Interviewer: What surface of the target does this binder cover?

Designer: It covers one face of an N-terminal helix, neighbouring strands and part of a later helix. The target is a HigA2-like helix-turn-helix domain-containing protein from Vibrio, possibly just one domain of it, and the binder is a nanobody. All structures and outcomes here are computed predictions, with no experiment behind them.

Interviewer: Here are the sequences, numbered straight along each chain, without an antibody numbering scheme.

Target: MNDEKIKQELQKIIKNEYDCSKLVQREFAELLCKKQSRLCGILNNSIGTISISSLLDLVIKIGWKVETKSNSTSRYGFTLKRDSEKYREWKKGVAKMKRLRTAKTT

Starting nanobody: QVQLVESGGGLVQAGGSLRLSCAASRSSSNILIMGWYRQAPGKQRELVADILLSLGTNYADSVKGRFTIARDNAKNTAYLQMNSLKPEDTAVYYCNAQRGLDPEDALWGQGTQVTVSS

What does L55Y, in the binder's CDR2, do?

Designer: It ranks worse than the starting design. The leucine lies against the target's helix residue E9 and strand residue L80, whereas with tyrosine the complex cannot be modelled reliably. The ring may be too bulky for that space, but without a dependable structure, such reasons are inferences.

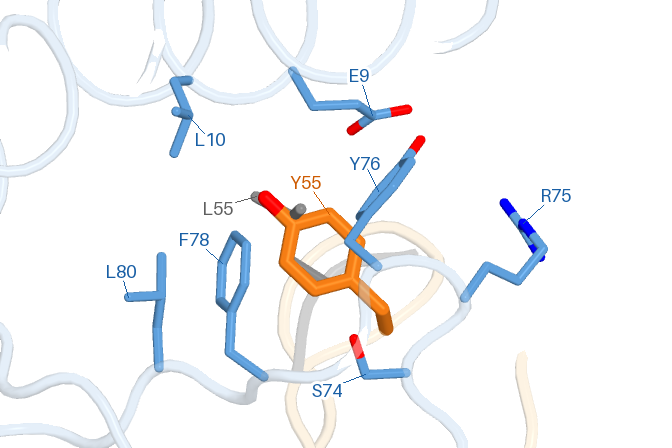
The L55Y site near target E9, L10, F78 and L80, with the old side chain in gray, the new one in orange and target residues in blue. Here and below, any dashes link polar atoms that lie close in one sampled model; the text counts only contacts that most of the models share.

Interviewer: And S54Y in CDR2, together with R99S in CDR3?

Designer: The pair ranks worse. Binder S54 hydrogen-bonds to target E9, while binder R99 only grazes target N16 and C20. The variant has no trustworthy placement. Tyrosine would hold its hydroxyl much farther out than serine does, but either mutation could be responsible.

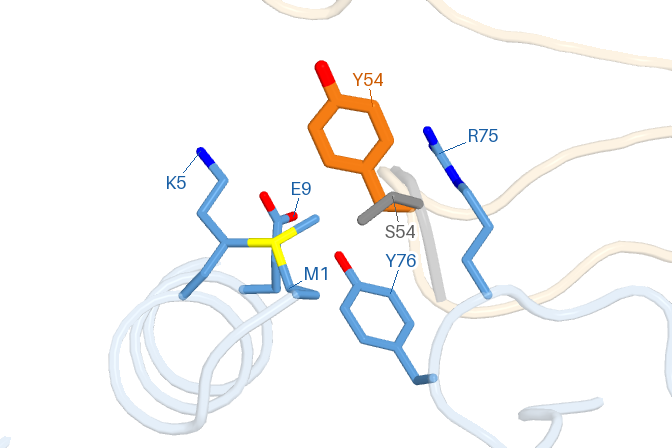
S54Y beside target M1, K5 and E9.

Interviewer: How does L52M fare in CDR2?

Designer: Worse is how it ranks. Binder L52 sits against a hydrophobic patch made of target I13, W64 and L80, and methionine leaves the docking uncertain. Both side chains are nonpolar, so leucine's compact, branched shape may be what matters.

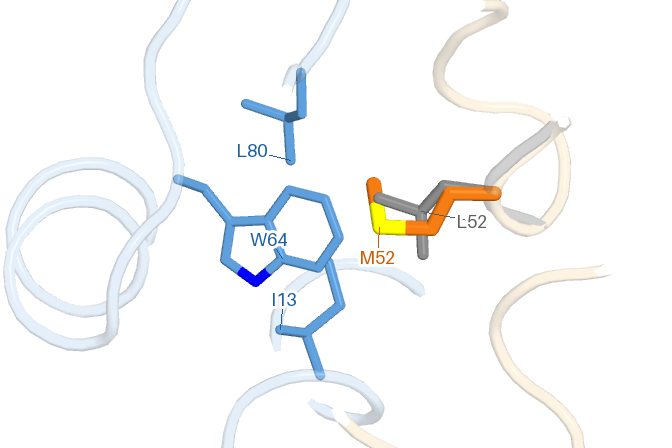
L52M with target I13, W64 and L80.

Interviewer: What about N30D in CDR1 with L55V?

Designer: This design also ranks worse. Binder N30 hydrogen-bonds through its backbone to target N16, and L55 touches target E9 and L80. Aspartate adds a charge and valine shortens the hydrophobic reach. No clear arrangement emerges, and their effects cannot be separated.

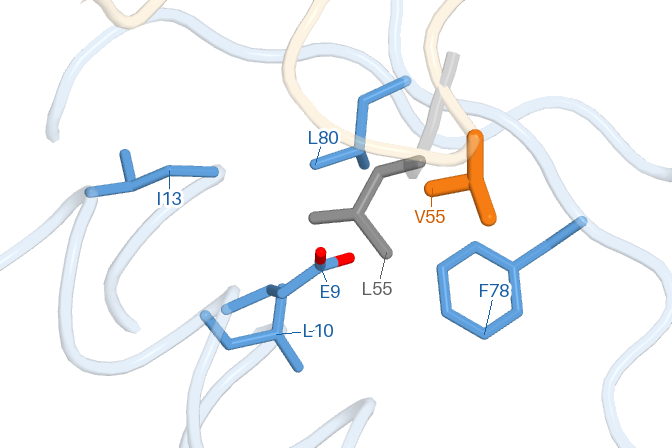
L55V superposed near target E9, L10, I13, F78 and L80.

Interviewer: What happens with S29A in CDR1 and N58Y in CDR2?

Designer: Together they rank better and give us a new working design. Binder S29 has no consistent target contact, but A29 makes a backbone hydrogen bond to target K12. Binder N58 skims target K81, while Y58 has no lasting partner. Alanine's methyl cannot hydrogen-bond, so any benefit from it may come through the loop's shape. Neither mutation can take the credit alone.

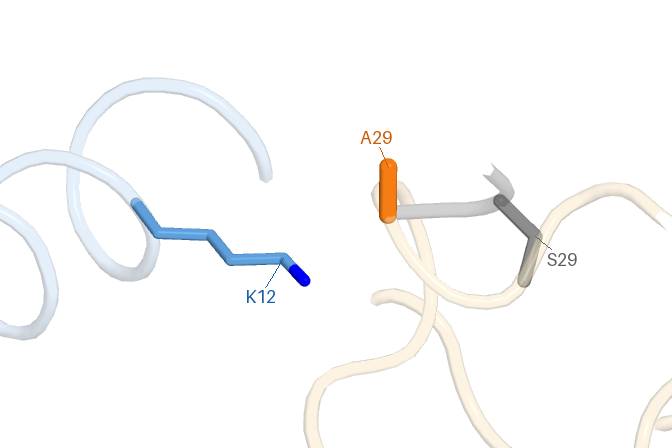
S29A in a superposition with target K12.

Interviewer: With those carried forward, what does S54V do?

Designer: It ranks far worse. In the working design, binder S54 hydrogen-bonds to target E9 through both backbone and side chain. Valine has no hydroxyl to offer the carboxylate and adds branching close to the backbone. Either could explain why the predicted complex becomes unreliable.

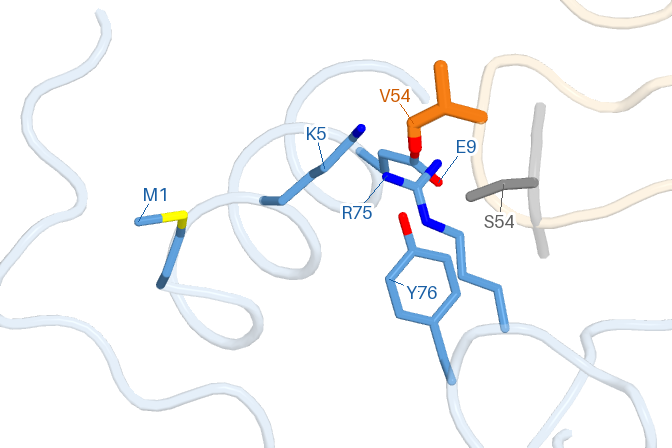
S54V near target M1, K5 and E9.

Interviewer: And L53F, next door in CDR2?

Designer: Phenylalanine there ranks far worse. Binder L53 rests against target E9, and the variant finds no convincing fit. That modest contact does not explain so large a drop.

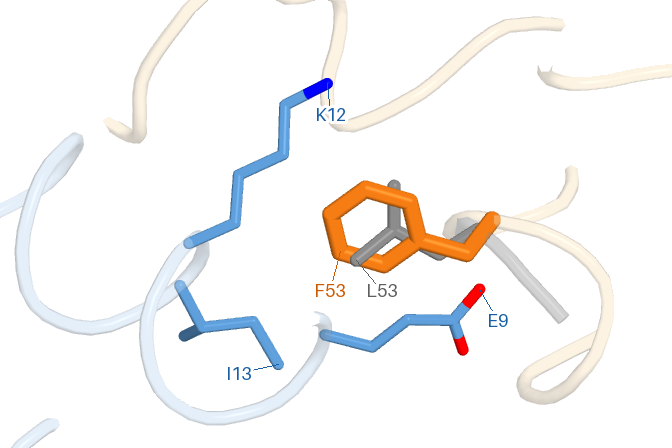
L53F overlaid beside target E9, K12 and I13.

Interviewer: How does S54E turn out?

Designer: It ranks far worse, with the binder's position left in doubt. Glutamate replaces the hydroxyl that donates a hydrogen bond to target E9 with a negative group that would probably repel it. Like valine and tyrosine, it is also larger than serine.

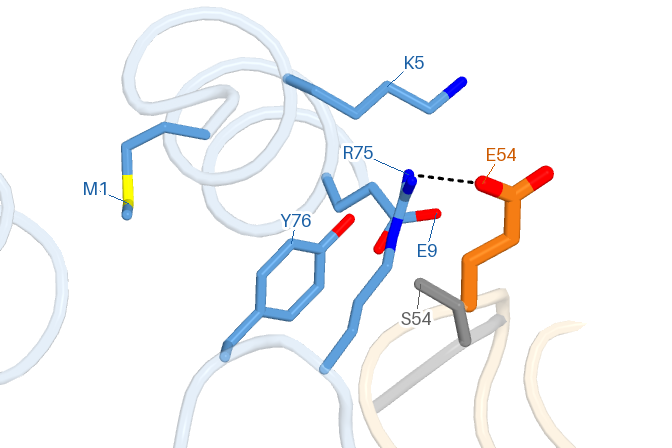
S54E alongside target M1, K5 and E9.

Interviewer: What about L32M in CDR1 with R99Q?

Designer: That combination ranks far worse. Binder L32 nestles against target K12, I13 and N16, and binder R99 now has a backbone hydrogen bond to N16 and leans on C20. Both mutations therefore alter residues facing the N-terminal helix. The prediction settles on no definite complex, and either could be the cause.

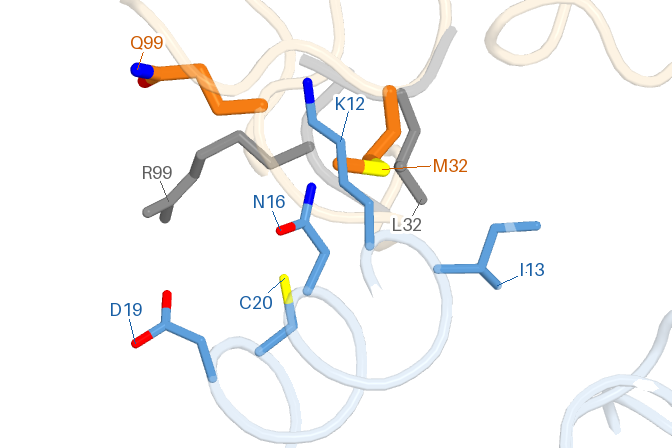
L32M and R99Q superposed near target K12, I13, N16, D19 and C20.

Interviewer: And L32M with Y58L?

Designer: Again the design ranks far worse, without a dependable structure. Binder Y58 has no regular target contact, so suspicion falls on the loss of L32's branched shape against target K12, I13 and N16. Still, Y58 could be supporting the nanobody's own structure, so methionine is not proven responsible.

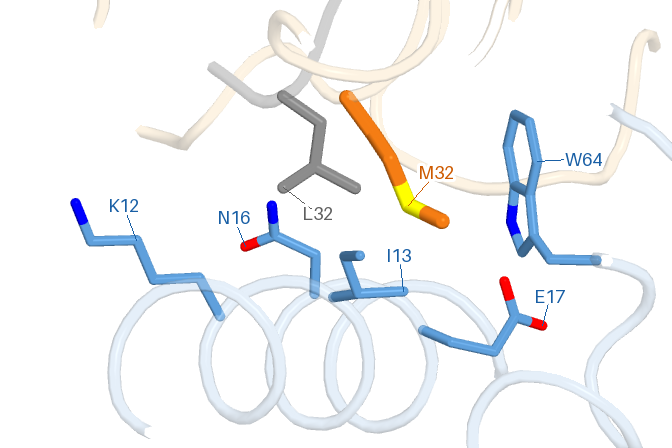
L32M among target K12, I13, N16, E17 and W64.

Interviewer: What comes of S54A with L55A?

Designer: The double alanine ranks far worse and cannot be placed with confidence. Binder S54 loses the hydroxyl that bonds to target E9, and L55 loses most of the side chain that meets E9 and L80. In the working design, L55's backbone also hydrogen-bonds to target T79 and L80. Alanine could make those bonds in principle, so the side chains may be what holds the backbone in position.

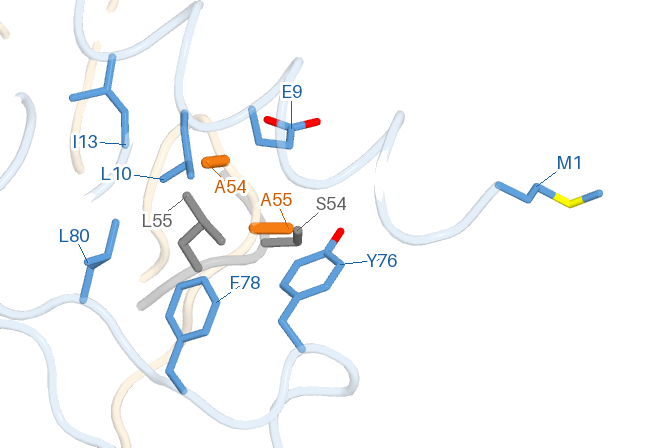
S54A and L55A near target E9, L10, I13, F78 and L80.

Interviewer: How about L53I?

Designer: It ranks far worse, and its docking is unclear. Isoleucine is the same size as the leucine lying against target E9, but branches nearer the backbone. That might strain the CDR2 turn, though the contacts themselves offer no explanation.

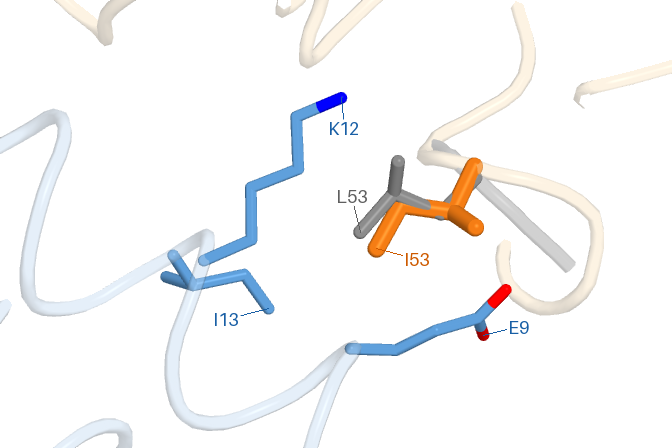
L53I overlaid near target E9, K12 and I13.

Interviewer: And G56Y, also in CDR2?

Designer: This one ranks far worse. Binder G56 only brushes target T79 and L80, yet tyrosine leaves no credible model of the complex. Glycine allows close approach and unusual backbone angles, and either may be needed beside the target's strand.

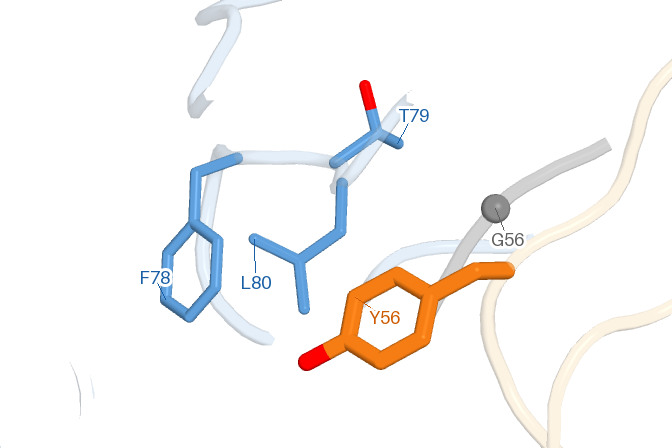
G56Y beside target F78, T79 and L80.

Interviewer: What does L52M do in the current working design?

Designer: Here it ranks far worse. Binder L52 still meets target I13, W64 and L80, and methionine again makes the placement uncertain. Seeing this in both backgrounds strengthens the inference that the patch prefers leucine's shape to a longer, more flexible chain.

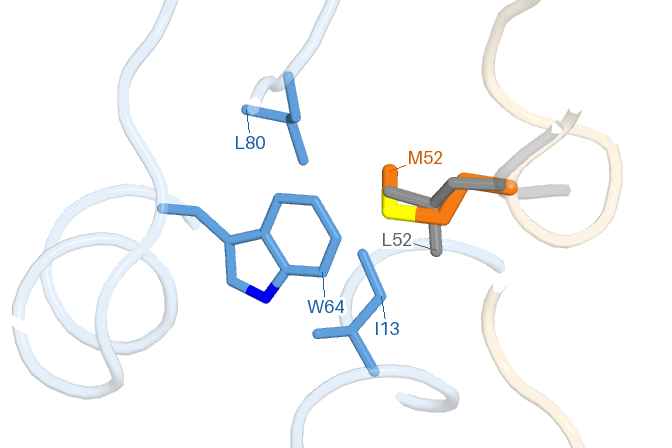
L52M facing target I13, W64 and L80.

Interviewer: What about D50E, at the start of CDR2?

Designer: It ranks better and joins the working design. Binder D50 forms a salt bridge with target R82, on a strand, and E50 keeps it. The extra methylene may let the carboxylate meet the arginine at a more comfortable distance or angle. The partner is unchanged, so the contacts alone do not establish the reason.

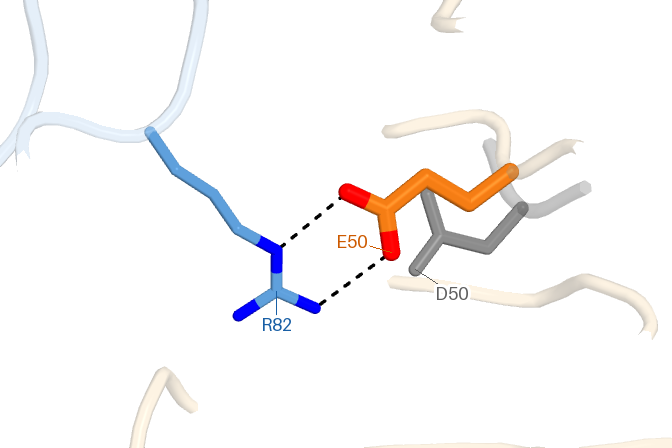
D50E with target R82.

Interviewer: Building on that, how do L32M and L55I fare?

Designer: They rank far worse, yielding no reliable complex. Binder L32 lies along target K12, I13 and N16. L55 now touches target E9, F78 and L80, with a hydrogen bond between its backbone and that of L80. Both mutations keep the hydrophobic character but change the shape. Every design containing L32M has ranked far worse, though always with another mutation present.

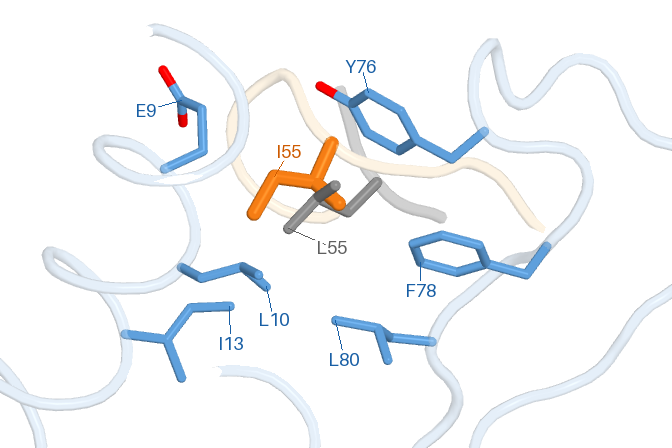
L55I near target E9, L10, I13, F78 and L80.

Interviewer: And L101P, in CDR3?

Designer: Proline ranks far worse. Binder L101 is tucked against target G63, W64, R82 and Y87, and the variant's placement is unresolved. Proline has less reach, restricts the backbone and lacks an amide hydrogen, any of which could unsettle this part of the loop.

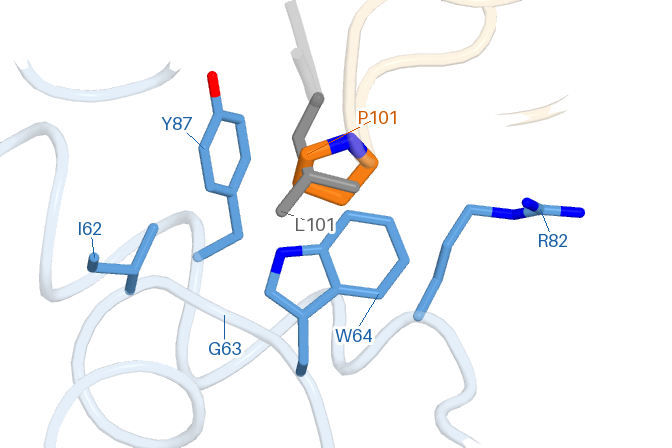
L101P among target I62, G63, W64, R82 and Y87.

Interviewer: What about L101R?

Designer: Arginine ranks better and is carried forward. Like leucine, it lies against target W64, R82 and Y87, but its side chain also hydrogen-bonds to the backbones of target G63 and D83, and its own backbone bonds to target E17 and R82. Elsewhere, binder N30 gains a hydrogen bond to target K12. The long chain seems to preserve the packing while delivering a polar tip, apparently outweighing the nearby positive charge of R82.

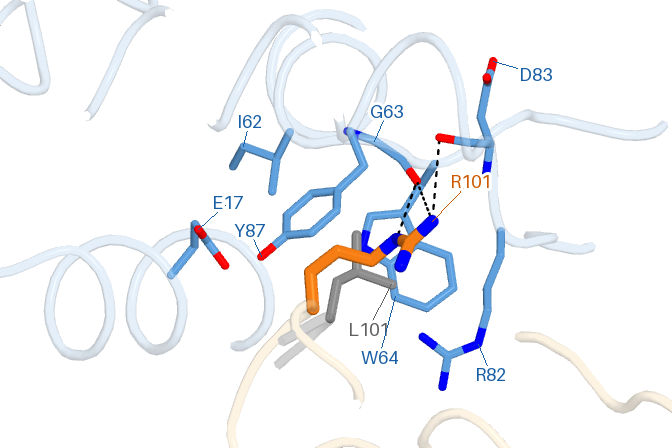
L101R with target E17, G63, W64, R82, D83 and Y87.

Interviewer: How does L53Y compare?

Designer: It ranks about the same, so the working design keeps leucine. Binder L53 now touches target E9 and K12, and tyrosine adds I13. Binder R101 gains a hydrogen bond to the backbone of target I62, and D102 gains one to target Y87. However, binder N30 loses its bonds to target K12 and N16, and L32 loses contact with K12, so the changes may cancel. A ring can evidently fit here. The contrast with phenylalanine could reflect the hydroxyl or the mutations adopted since.

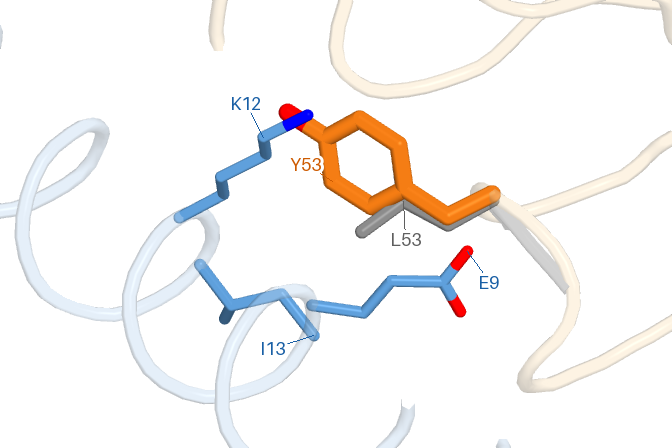
L53Y beside target E9, K12 and I13.

Interviewer: Which design is best overall?

Designer: The one carrying S29A, D50E, N58Y and L101R. It ranks far better than the start and has a confidently predicted interface.

Its sequence: QVQLVESGGGLVQAGGSLRLSCAASRSSANILIMGWYRQAPGKQRELVAEILLSLGTYYADSVKGRFTIARDNAKNTAYLQMNSLKPEDTAVYYCNAQRGRDPEDALWGQGTQVTVSS

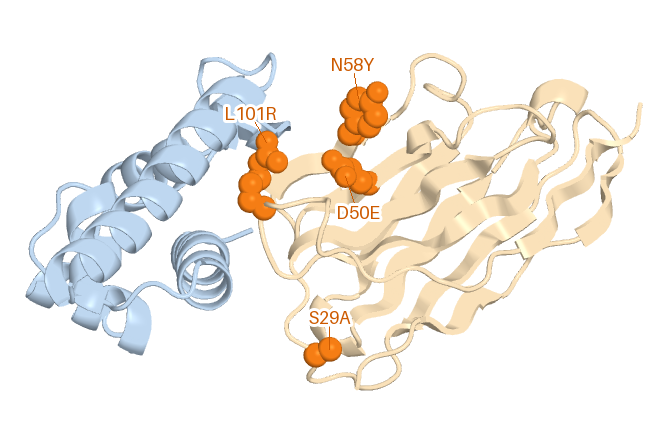
The whole final complex, with the target in pale blue, the binder in pale orange and side chains that differ from the start as orange spheres.

Interviewer: So what does this target want from a binder?

Designer: The predictions favor a closely fitted CDR2 between the helix and the strands. That means leucine at binder position 52 against target I13, W64 and L80, a small hydrogen-bond donor at 54 for target E9, leucine at 55 against target L10, F78 and L80, and glycine at 56. Position 53 takes leucine, or tyrosine in the final background.

Around that core, they favor glutamate at binder 50 for target R82, and arginine at 101, which combines packing on target W64 and Y87 with hydrogen bonds to the target's backbone. Binder N30, L32 and R99 hold the N-terminal helix in the model, I33 meets target W64, and D102 forms a salt bridge with target K91. A29 and Y58 are supported only as a pair.

The predictions argue against bulk at 55 or 56, a larger or acidic residue at 54, and proline at 101. They also warn against treating hydrophobic residues as interchangeable, since even methionine at 52 or isoleucine at 53 ranks far worse than leucine.